# Designing a minibinder against an IrrE N-terminal-like domain

The target is an IrrE N-terminal-like domain-containing protein from Bacillaceae.

Target sequence: MALNNYATTALEDWVSNWYIRNYIDSPMDLKIEKIAQTYRIFIHQKEVPARFDIVGRYKAIVLDKRCSQEEQREQFFHELCHILRHTGHQTMMPESFRELQEWDANHFTLYAALPYHMIKQYDFENPGIISTLAQDFEVTEDLCRDRLNKINRKTTNMQSSYLLR

Starting binder: QLELTEQDEKDIEEIAELYFGLTPKRAKILVKALKKAFKNGDKEVVVDFNDEDGKLKFYMTAKQVQNLRDVFLN

Co-folded model of the target and the binder:
């Protein structure tokens, strides 16, 4: 897998640039509590499905306490996306619009939990790369596989486009 | 903003009920304690509830109080 041929998406770049402006340069800096504080979001852990809530000025992310710490971290980024990018009067929205928002939240989670400016420093030829990323970024191996599969797919498409010039 | 609006107080009551598990009566008491703490610059909030629902010692850390101050007064 060759990251040197990978072209980032606009959302990917936006997330990394936001992290860089906030001095989030390494996995050790990527603290969900600090991110929540930056956006004045309160984190609650409860035995319920993850969600976000807005009560006036109060913004909250509820993490599912029944899930692993890695899963709760992924839930945080998923709900954070909804707060940052999807807030509005959504109770009357069509199902297809909500599916687009969930698609966006899933992609945001990949980019926010496994940011390009950090992961590009890893050796993707390492047979243990999935385990290493999951450990360092404190996320599930499934998320890491999804991230790398999407990078590989896009790298392949970019190579094809370049050759067709 | 220098003080809580009436709507802010109602929102904090709802927050207290939803996330802190307080009864409506206890939520109103917490709002009064928070208003006093914000005005006095107190870092923590301790409320000892003793009512028909029993006894409860409710504690908010300095970080929790500051975060609420930042949301509603900044």
């Amino acid at each position: 897998m060759a990251l040197n041929n990978y072209a980032t998406t606009a959302l990917e770049d936006w997330v990394s640039n936001w992290y860089i402006r906030n001095y989030i340069d390494s996995p050790m800096d990527l603290k969900i509590e600090k991110i929540a504080q930056t956006y004045r979001i309160f984190i609650h852990q409860k035995e319920v499905p993850a969600r976000f809530d807005i009560v006036g000025r109060y913004k909250a992310i509820v993490l599912d306490k029944r899930c692993s710490q890695e899963e709760q971290r992924e839930q945080f980024f998923h709900e954070l996306c909804h707060i940052l990018r999807h807030t509005g009067h959504q109770t009357m929205m069509p199902e297809s619009f909500r599916e687009l928002q969930e698609w966006d939240a899933n992609h945001f989670t990949l980019y926010a939990a496994l940011p390009y400016h950090m992961i590009k420093q890893y050796d993707f030829e390492n047979p243990g790369i999935i385990s290493t990323l999951a450990q360092d970024f404190e996320v599930t191996e499934d998320l890491c596989r999804d991230r790398l599969n999407k990078i590989n797919r896009k790298t392949t498409n970019m190579q094809s486009s370049y050759l067709l010039r | 903003q220098l003080e809580l609006t009436e709507q802010d107080e109602k929102d904090i009551e709802e927050i207290a009920e939803l996330y802190f598990g307080l009864t409506p009566k206890r939520a109103k008491i917490l709002v009064k304690a928070l208003k006093k703490a914000f005005k006095n610059g107190d870092k923590e909030v301790v409320v000892d509830f003793n009512d028909e629902d029993g006894k409860l010692k409710f504690y908010m850390t300095a970080k929790q109080v500051q975060n609420l101050r930042d949301v509603f007064l900044n």

Every structure and every verdict on binding here comes from computation rather than experiment.

## 1. Y19I and Q66K

The binder's Y19, in helix 1, lies against target H44, D53, Y58 and A60 and hydrogen-bonds to D53. Its Q66, in helix 3, has no lasting target contact. What do isoleucine and lysine do here?

Prediction: The variant scores below the starting design, with no reliable binding pose. Isoleucine lacks tyrosine's hydroxyl and lysine adds charge, but this pair cannot show which change matters.

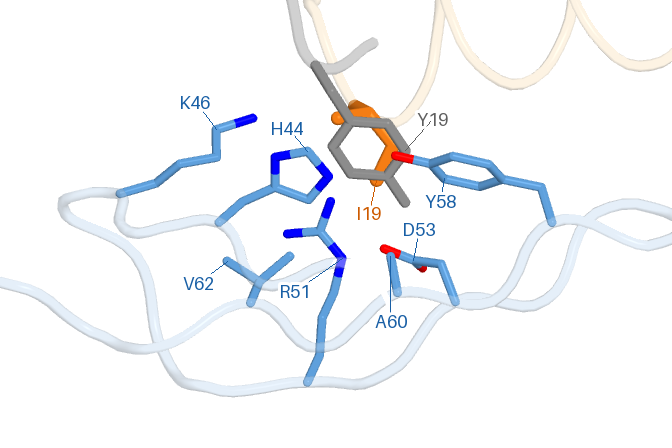
Y19I near target H44, D53, Y58 and A60, with the old side chain gray, the new one orange and target residues blue. Throughout, dashed lines are the polar contacts of just the one model drawn; only those that persist from model to model count as bonds in the text.

## 2. L68E and N74D

Binder L68, in helix 3, rests on target F42 and Y58, while the terminal N74 grazes target R40. How do two acidic replacements fare?

Prediction: They score below the starting design, and the binder's placement is uncertain. A carboxylate is probably a poor substitute for leucine beside aromatic rings, though N74D may contribute.

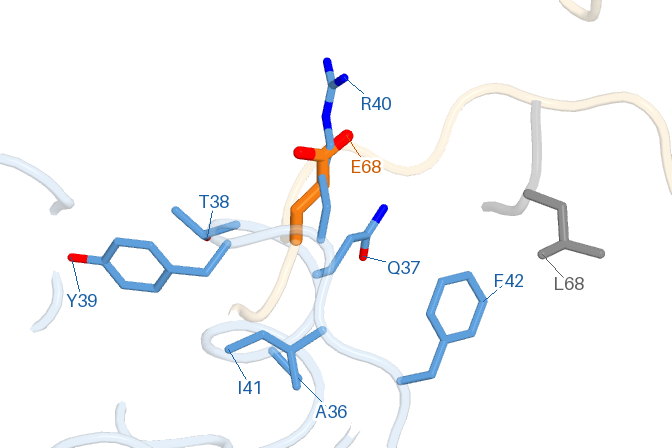
L68E, overlaid on the earlier pose, near target R40, I41 and F42.

## 3. N67Q and F72L

In helix 3, N67 touches target F42, and F72 leans on target R57 and Y58. What follows from lengthening the amide and trading the ring for leucine?

Prediction: The score falls below the starting design's, and no convincing complex forms. Leucine may cover target Y58 less well, or glutamine may fit poorly.

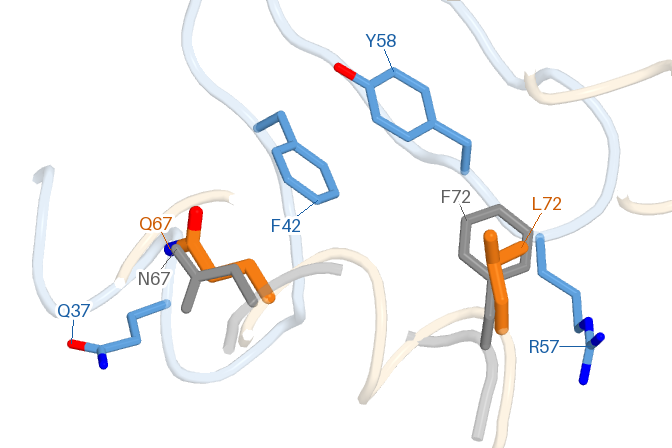
F72L and N67Q with target F42, R57 and Y58.

## 4. Y19I, Q66K and N74G

This variant again replaces Y19, which touches target H44, D53, Y58 and A60, and the noncontacting Q66. It also removes the side chain of N74, near target R40. Does a terminal glycine change the picture?

Prediction: This variant also scores below the starting design, without a dependable pose. Glycine does not rescue the pair.

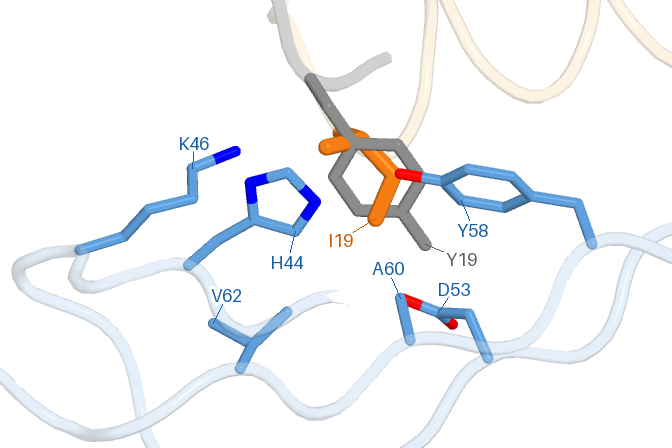
Y19I with target H44, K46, D53 and Y58.

## 5. L2E, E14R, Y19I and Q64D

Binder E14, in helix 1, touches target V55, and Y19 sits by target H44, D53, Y58 and A60. Neither L2, in a loop, nor Q64, in helix 3, holds a contact. How does I19 fare in this company?

Prediction: The variant scores above the starting design and becomes the best design so far. R14 still touches target V55, and D64 grazes target H44. I19 packs against target H44 and D53 and makes a backbone hydrogen bond to target K46.

Binder V71 gains packing on target Y58 and a backbone hydrogen bond to target R57. Meanwhile, binder Q1 and F72 lose their contacts with target R57, and L68 leaves target F42. No replacement earns sole credit, but tyrosine is evidently dispensable at 19, casting suspicion on Q66K in the earlier variants.

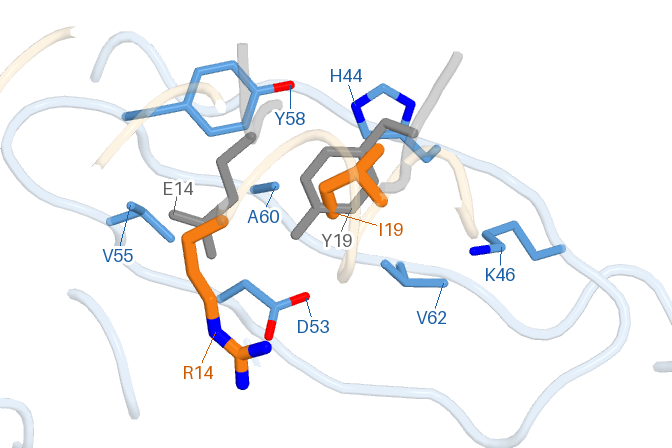
Y19I and E14R with target H44, K46, D53 and V55.

## 6. L18K and F72L

Binder L18, in helix 1, brushes target K46, R51, D53 and V55, and F72 rests on target Y58. What do lysine and leucine bring?

Prediction: The result scores far below the best design so far, with no trustworthy pose. Target K46 and R51 could repel the lysine, and F72L again removes an aromatic contact.

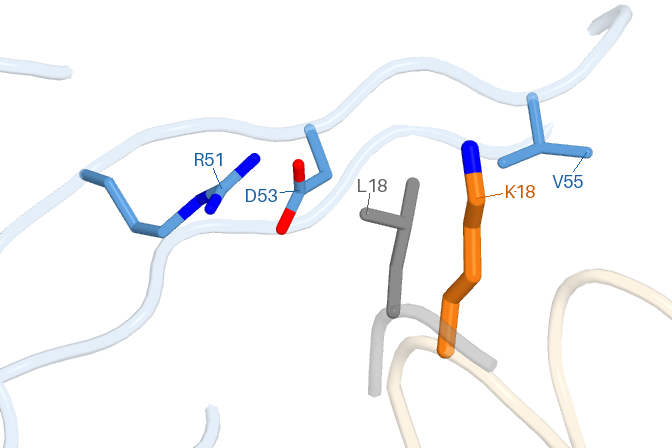
L18K beside target R51, D53 and V55.

## 7. T61P and A62S

Binder T61 lies in the loop before helix 3, and A62 begins that helix. Neither steadily touches the target. Do replacements here matter?

Prediction: The pair scores above the best design so far and is carried forward. Neither new residue contacts the target, but binder L18 gains backbone hydrogen bonds to target K46 and R51, while I19 loses its packing on target D53. Proline restricts the backbone and serine can cap a helix, so the effect may come through the binder's shape.

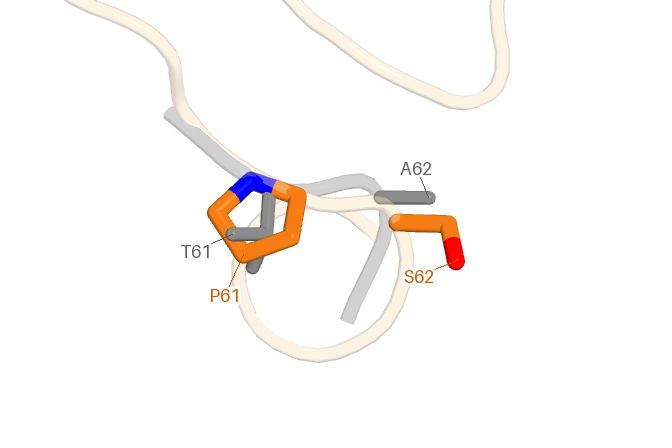
T61P and A62S, with no target residue close enough to draw.

## 8. D11F, I19H, N67D and F72K

In helix 1, D11 touches target V55, and I19 meets target H44 and K46. In helix 3, N67 touches target F42, while F72 packs on target Y58 and makes a backbone hydrogen bond to target R57. What happens when both helices change?

Prediction: The variant scores far below the best design so far and finds no clear docking position. Lysine in place of a ring near target R57 is one plausible cost among several.

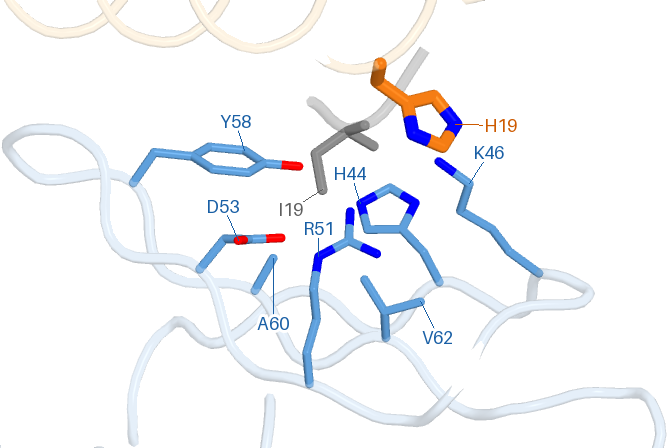
I19H, overlaid on the earlier pose, near target H44, K46 and D53.

## 9. D11E, R14E, L18N and N67Y

Binder D11 and R14 touch target V55, L18 hydrogen-bonds through the backbone to target K46 and R51, and N67 meets target F42. How does a more acidic helix 1 combine with tyrosine at 67?

Prediction: Far below the best design so far is where this variant scores, its pose unresolved. Added negative charge near target D53, the loss of leucine or crowding at target F42 could each contribute.

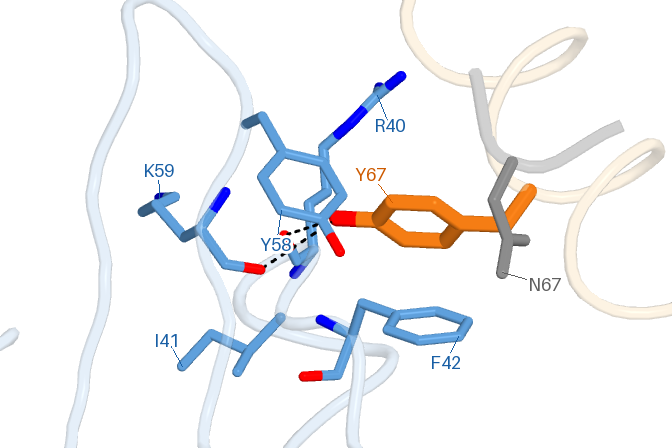
N67Y near target R40, F42 and Y58.

## 10. L18V and L68Y

Binder L18 makes backbone hydrogen bonds with target K46 and R51, and L68 lies against target Y58. What comes of shrinking one leucine and enlarging the other?

Prediction: The variant scores far below the best design so far, with no credible pose. Valine favors helices less than leucine does and may disturb those bonds, while tyrosine may be too bulky at 68.

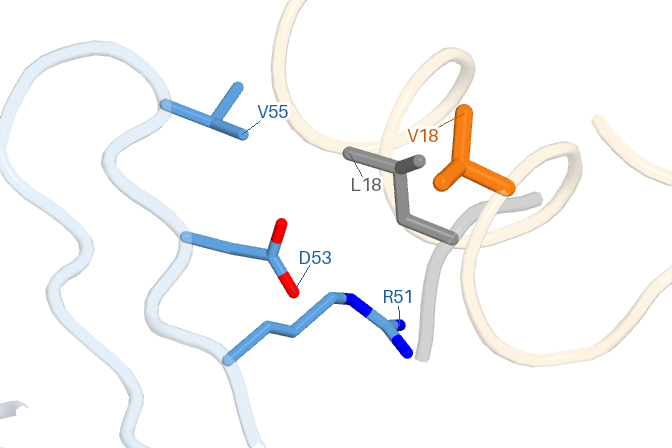
L18V, overlaid on the earlier pose, near target R51, D53 and V55.

## 11. K43D and L68I

Binder K43 sits in a loop with no steady target contact, and L68 packs against target Y58. What do a charge reversal and an isomer of leucine do?

Prediction: Together they score above the best design so far, and both are kept. D43 makes no lasting contact, I68 only skims target Y58, and binder F72 loses its backbone hydrogen bond to target R57. These contacts do not explain the gain, though isoleucine preserves the size and nonpolar character of position 68.

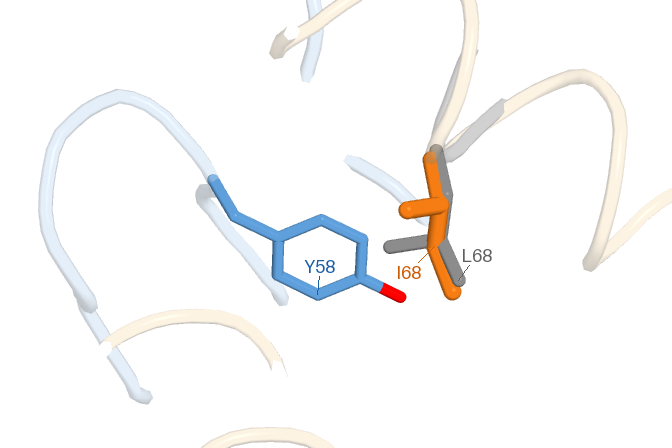
L68I beside target Y58.

## 12. I15W, L18Q, D64H and V71L

Binder I15 packs against target V55 and Y58, L18 bonds to target K46 and R51, and D64 grazes target H44. V71 nestles among target F42, R57 and Y58, with a backbone hydrogen bond to R57. How does the interface respond to larger side chains?

Prediction: The score drops far below that of the best design so far, and the binding mode is unclear. Tryptophan and leucine may overfill snug sites, although the other replacements could share the blame.

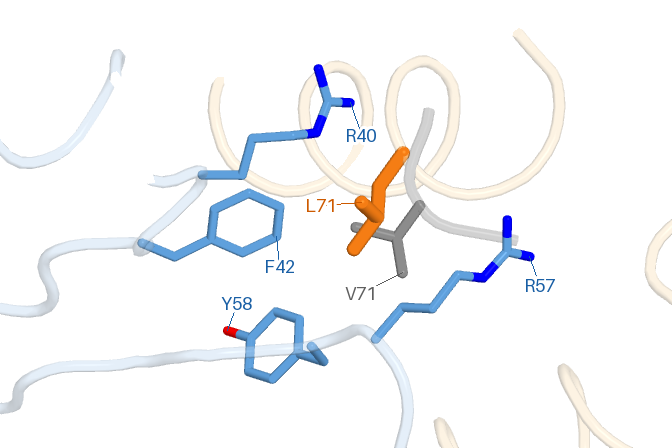
V71L among target R40, F42, R57 and Y58.

## 13. R14K, D70L, V71F and F72W

Binder R14 touches target V55, and D70 makes a backbone hydrogen bond to target R40. V71 contacts target F42, R57 and Y58, and F72 shares that tyrosine. What does a more hydrophobic, aromatic end to helix 3 achieve?

Prediction: It scores far below the best design so far, with no settled pose. Larger rings may crowd target Y58 instead of extending the packing, but no replacement is isolated.

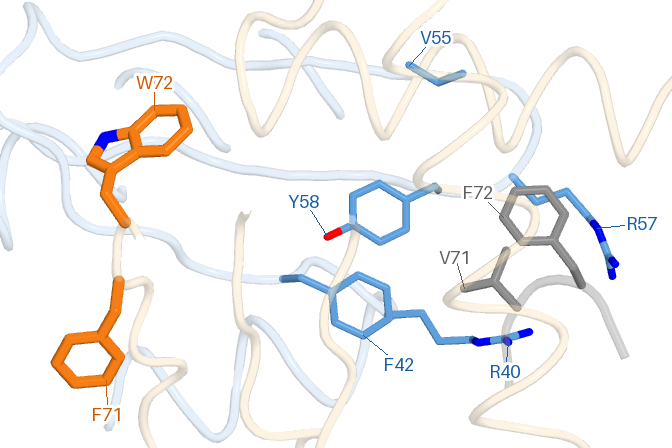
V71F and F72W, overlaid on the earlier pose, near target F42, R57 and Y58.

## 14. L18M and F20Q

Binder L18 bonds through the backbone to target K46 and R51, and nearby F20 rests on target H44. How do these more flexible side chains perform?

Prediction: They score far below the best design so far, leaving the pose in doubt. Methionine is a mild change, so losing the ring against target H44 is a reasonable suspect, though every variant altering L18 has fared badly.

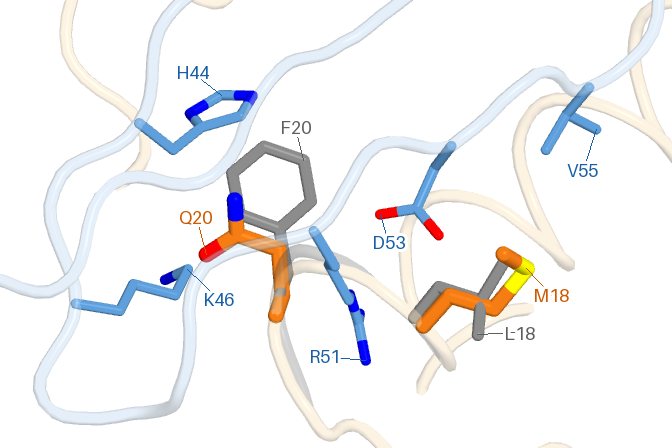
F20Q and L18M with target H44, K46, R51 and D53.

## 15. Y59H and Q66K

Neither binder Y59, in strand 2, nor Q66, in helix 3, keeps a target contact. What is the effect of replacing both?

Prediction: The variant scores far below the best design so far and has no reliable pose. Lost contacts offer no explanation, but Q66K has now appeared in three losing variants.

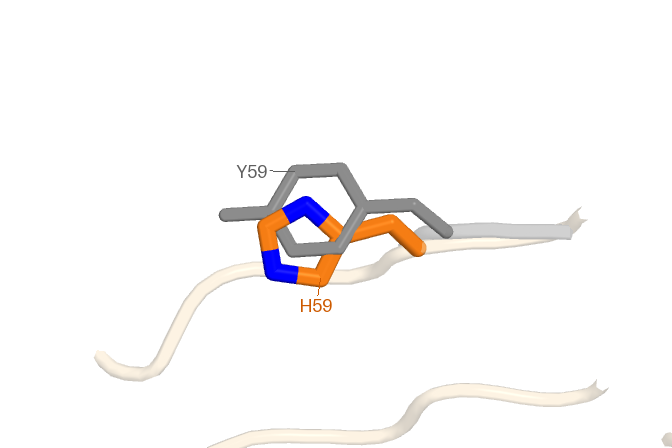
Y59H, overlaid on the earlier pose, with no target residue close enough to draw.

## 16. I15T and D70E

Binder I15 lies against target V55 and Y58, and D70 has a backbone hydrogen bond to target R40. What follows from a small polar residue at 15 and a longer acid at 70?

Prediction: This pair scores far below the best design so far, with no convincing placement. Threonine probably covers the hydrophobic patch less well, though D70E may also matter.

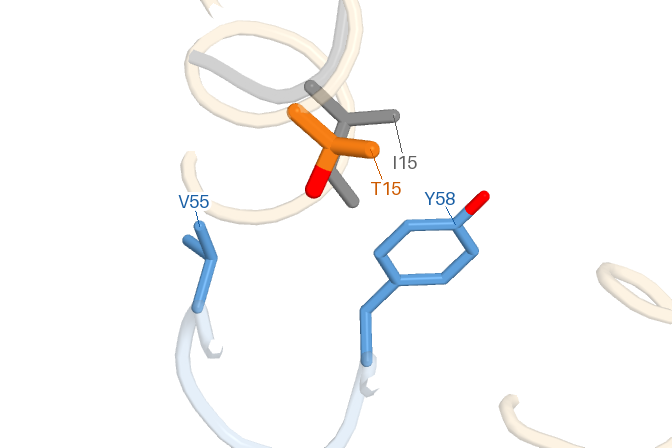
I15T beside target V55 and Y58.

## 17. D70E and F72N

Binder D70 bonds to target R40, and F72 packs against target Y58. How does E70 fare alongside asparagine at 72?

Prediction: The variant scores far below the best design so far, and the binder adopts a different pose. E70 just brushes target Y39, and N72 holds no contact. Losing the ring may unseat helix 3, but D70E remains a suspect too.

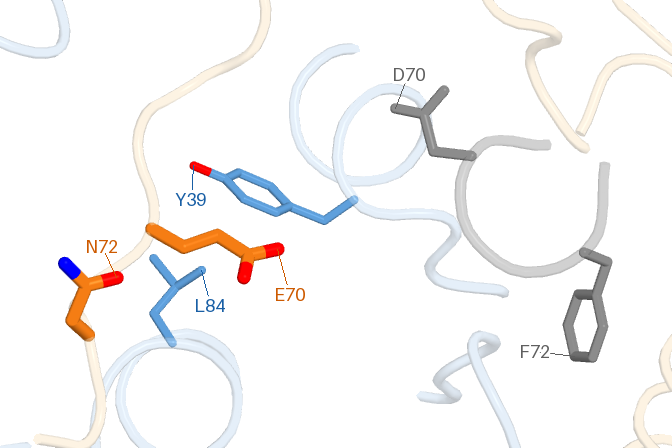
F72N and D70E, with the old binder overlaid on the new pose and target Y39 and L84 drawn.

## 18. Q1K, V47L and Y59H

Binder Q1 at the N-terminus, V47 in strand 1 and Y59 in strand 2 all lack steady target contacts. What does this combination do?

Prediction: It scores above the best design so far, and all three replacements are kept. L47 and H59 stay off the interface, and K1 lies near the like-charged target R57, so the contacts do not account for the gain. The strand replacements might adjust the fold. Because Y59H is tolerated here, Q66K looks the likelier problem in variant 15.

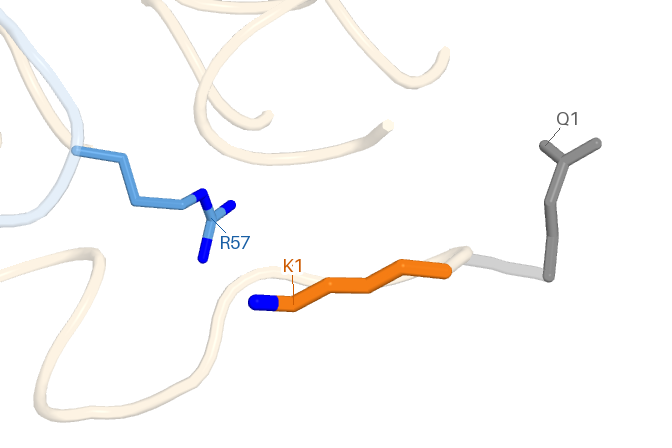
Q1K near target R57, with the old binder overlaid on the new pose.

## 19. D11E, N67M, I68T and D70A

Binder D11 touches target V55, and N67 touches target F42. I68 and D70 lightly brush target Y58 and R40, respectively. How much do these contacts matter?

Prediction: The variant scores far below the best design so far, without a dependable pose. Threonine makes position 68 more polar and alanine removes an acid near target R40, but the causes cannot be separated.

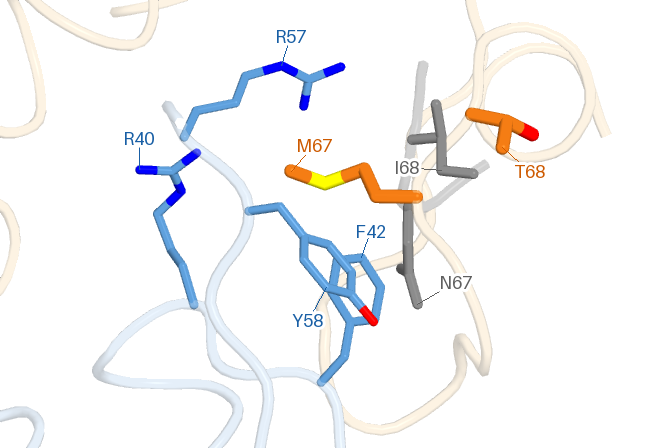
N67M and I68T with target R40, F42, R57 and Y58.

## What this target wants from a binder

Variant 18 is the best design overall. It scores far above the start, and its interface is modelled with confidence. It carries Q1K, L2E, E14R, Y19I, K43D, V47L, Y59H, T61P, A62S, Q64D and L68I.

Final binder: KEELTEQDEKDIERIAELIFGLTPKRAKILVKALKKAFKNGDDEVVLDFNDEDGKLKFHMPSKDVQNIRDVFLN

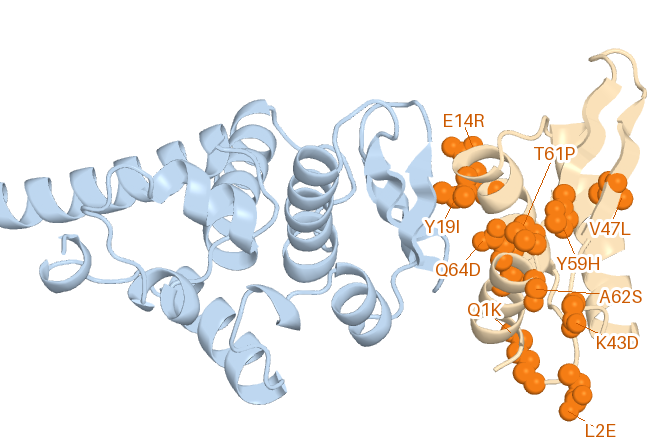
The final complex, with the target pale blue, the binder pale orange and side chains that differ from the start as orange spheres.

The predictions favor two helices laid against the target's strands and the loop around R57. In helix 1, binder D11, R14 and a hydrophobic I15 cover target V55, with I15 also reaching target Y58. Leucine at 18 and isoleucine at 19 pack against target D53 and make backbone hydrogen bonds to target K46, with L18 also bonding to target R51. An aromatic F20 rests on target H44.

In helix 3, the predictions favor asparagine at 67 against target F42, a compact valine at 71 among target F42, R57 and Y58, and phenylalanine at 72 on target Y58. Position 68 does best with a medium-sized aliphatic side chain, and 70 with its original aspartate.

They disfavor extra bulk at binder positions 15, 68 and 71, polar replacements at 15, 20 and 68, any tested replacement at 18, 67, 70 or 72, and lysine at 66. Since every variant combines replacements, these preferences are inferences. Positions outside the interface also deserve attention, because several predicted gains come with changes that never touch the target.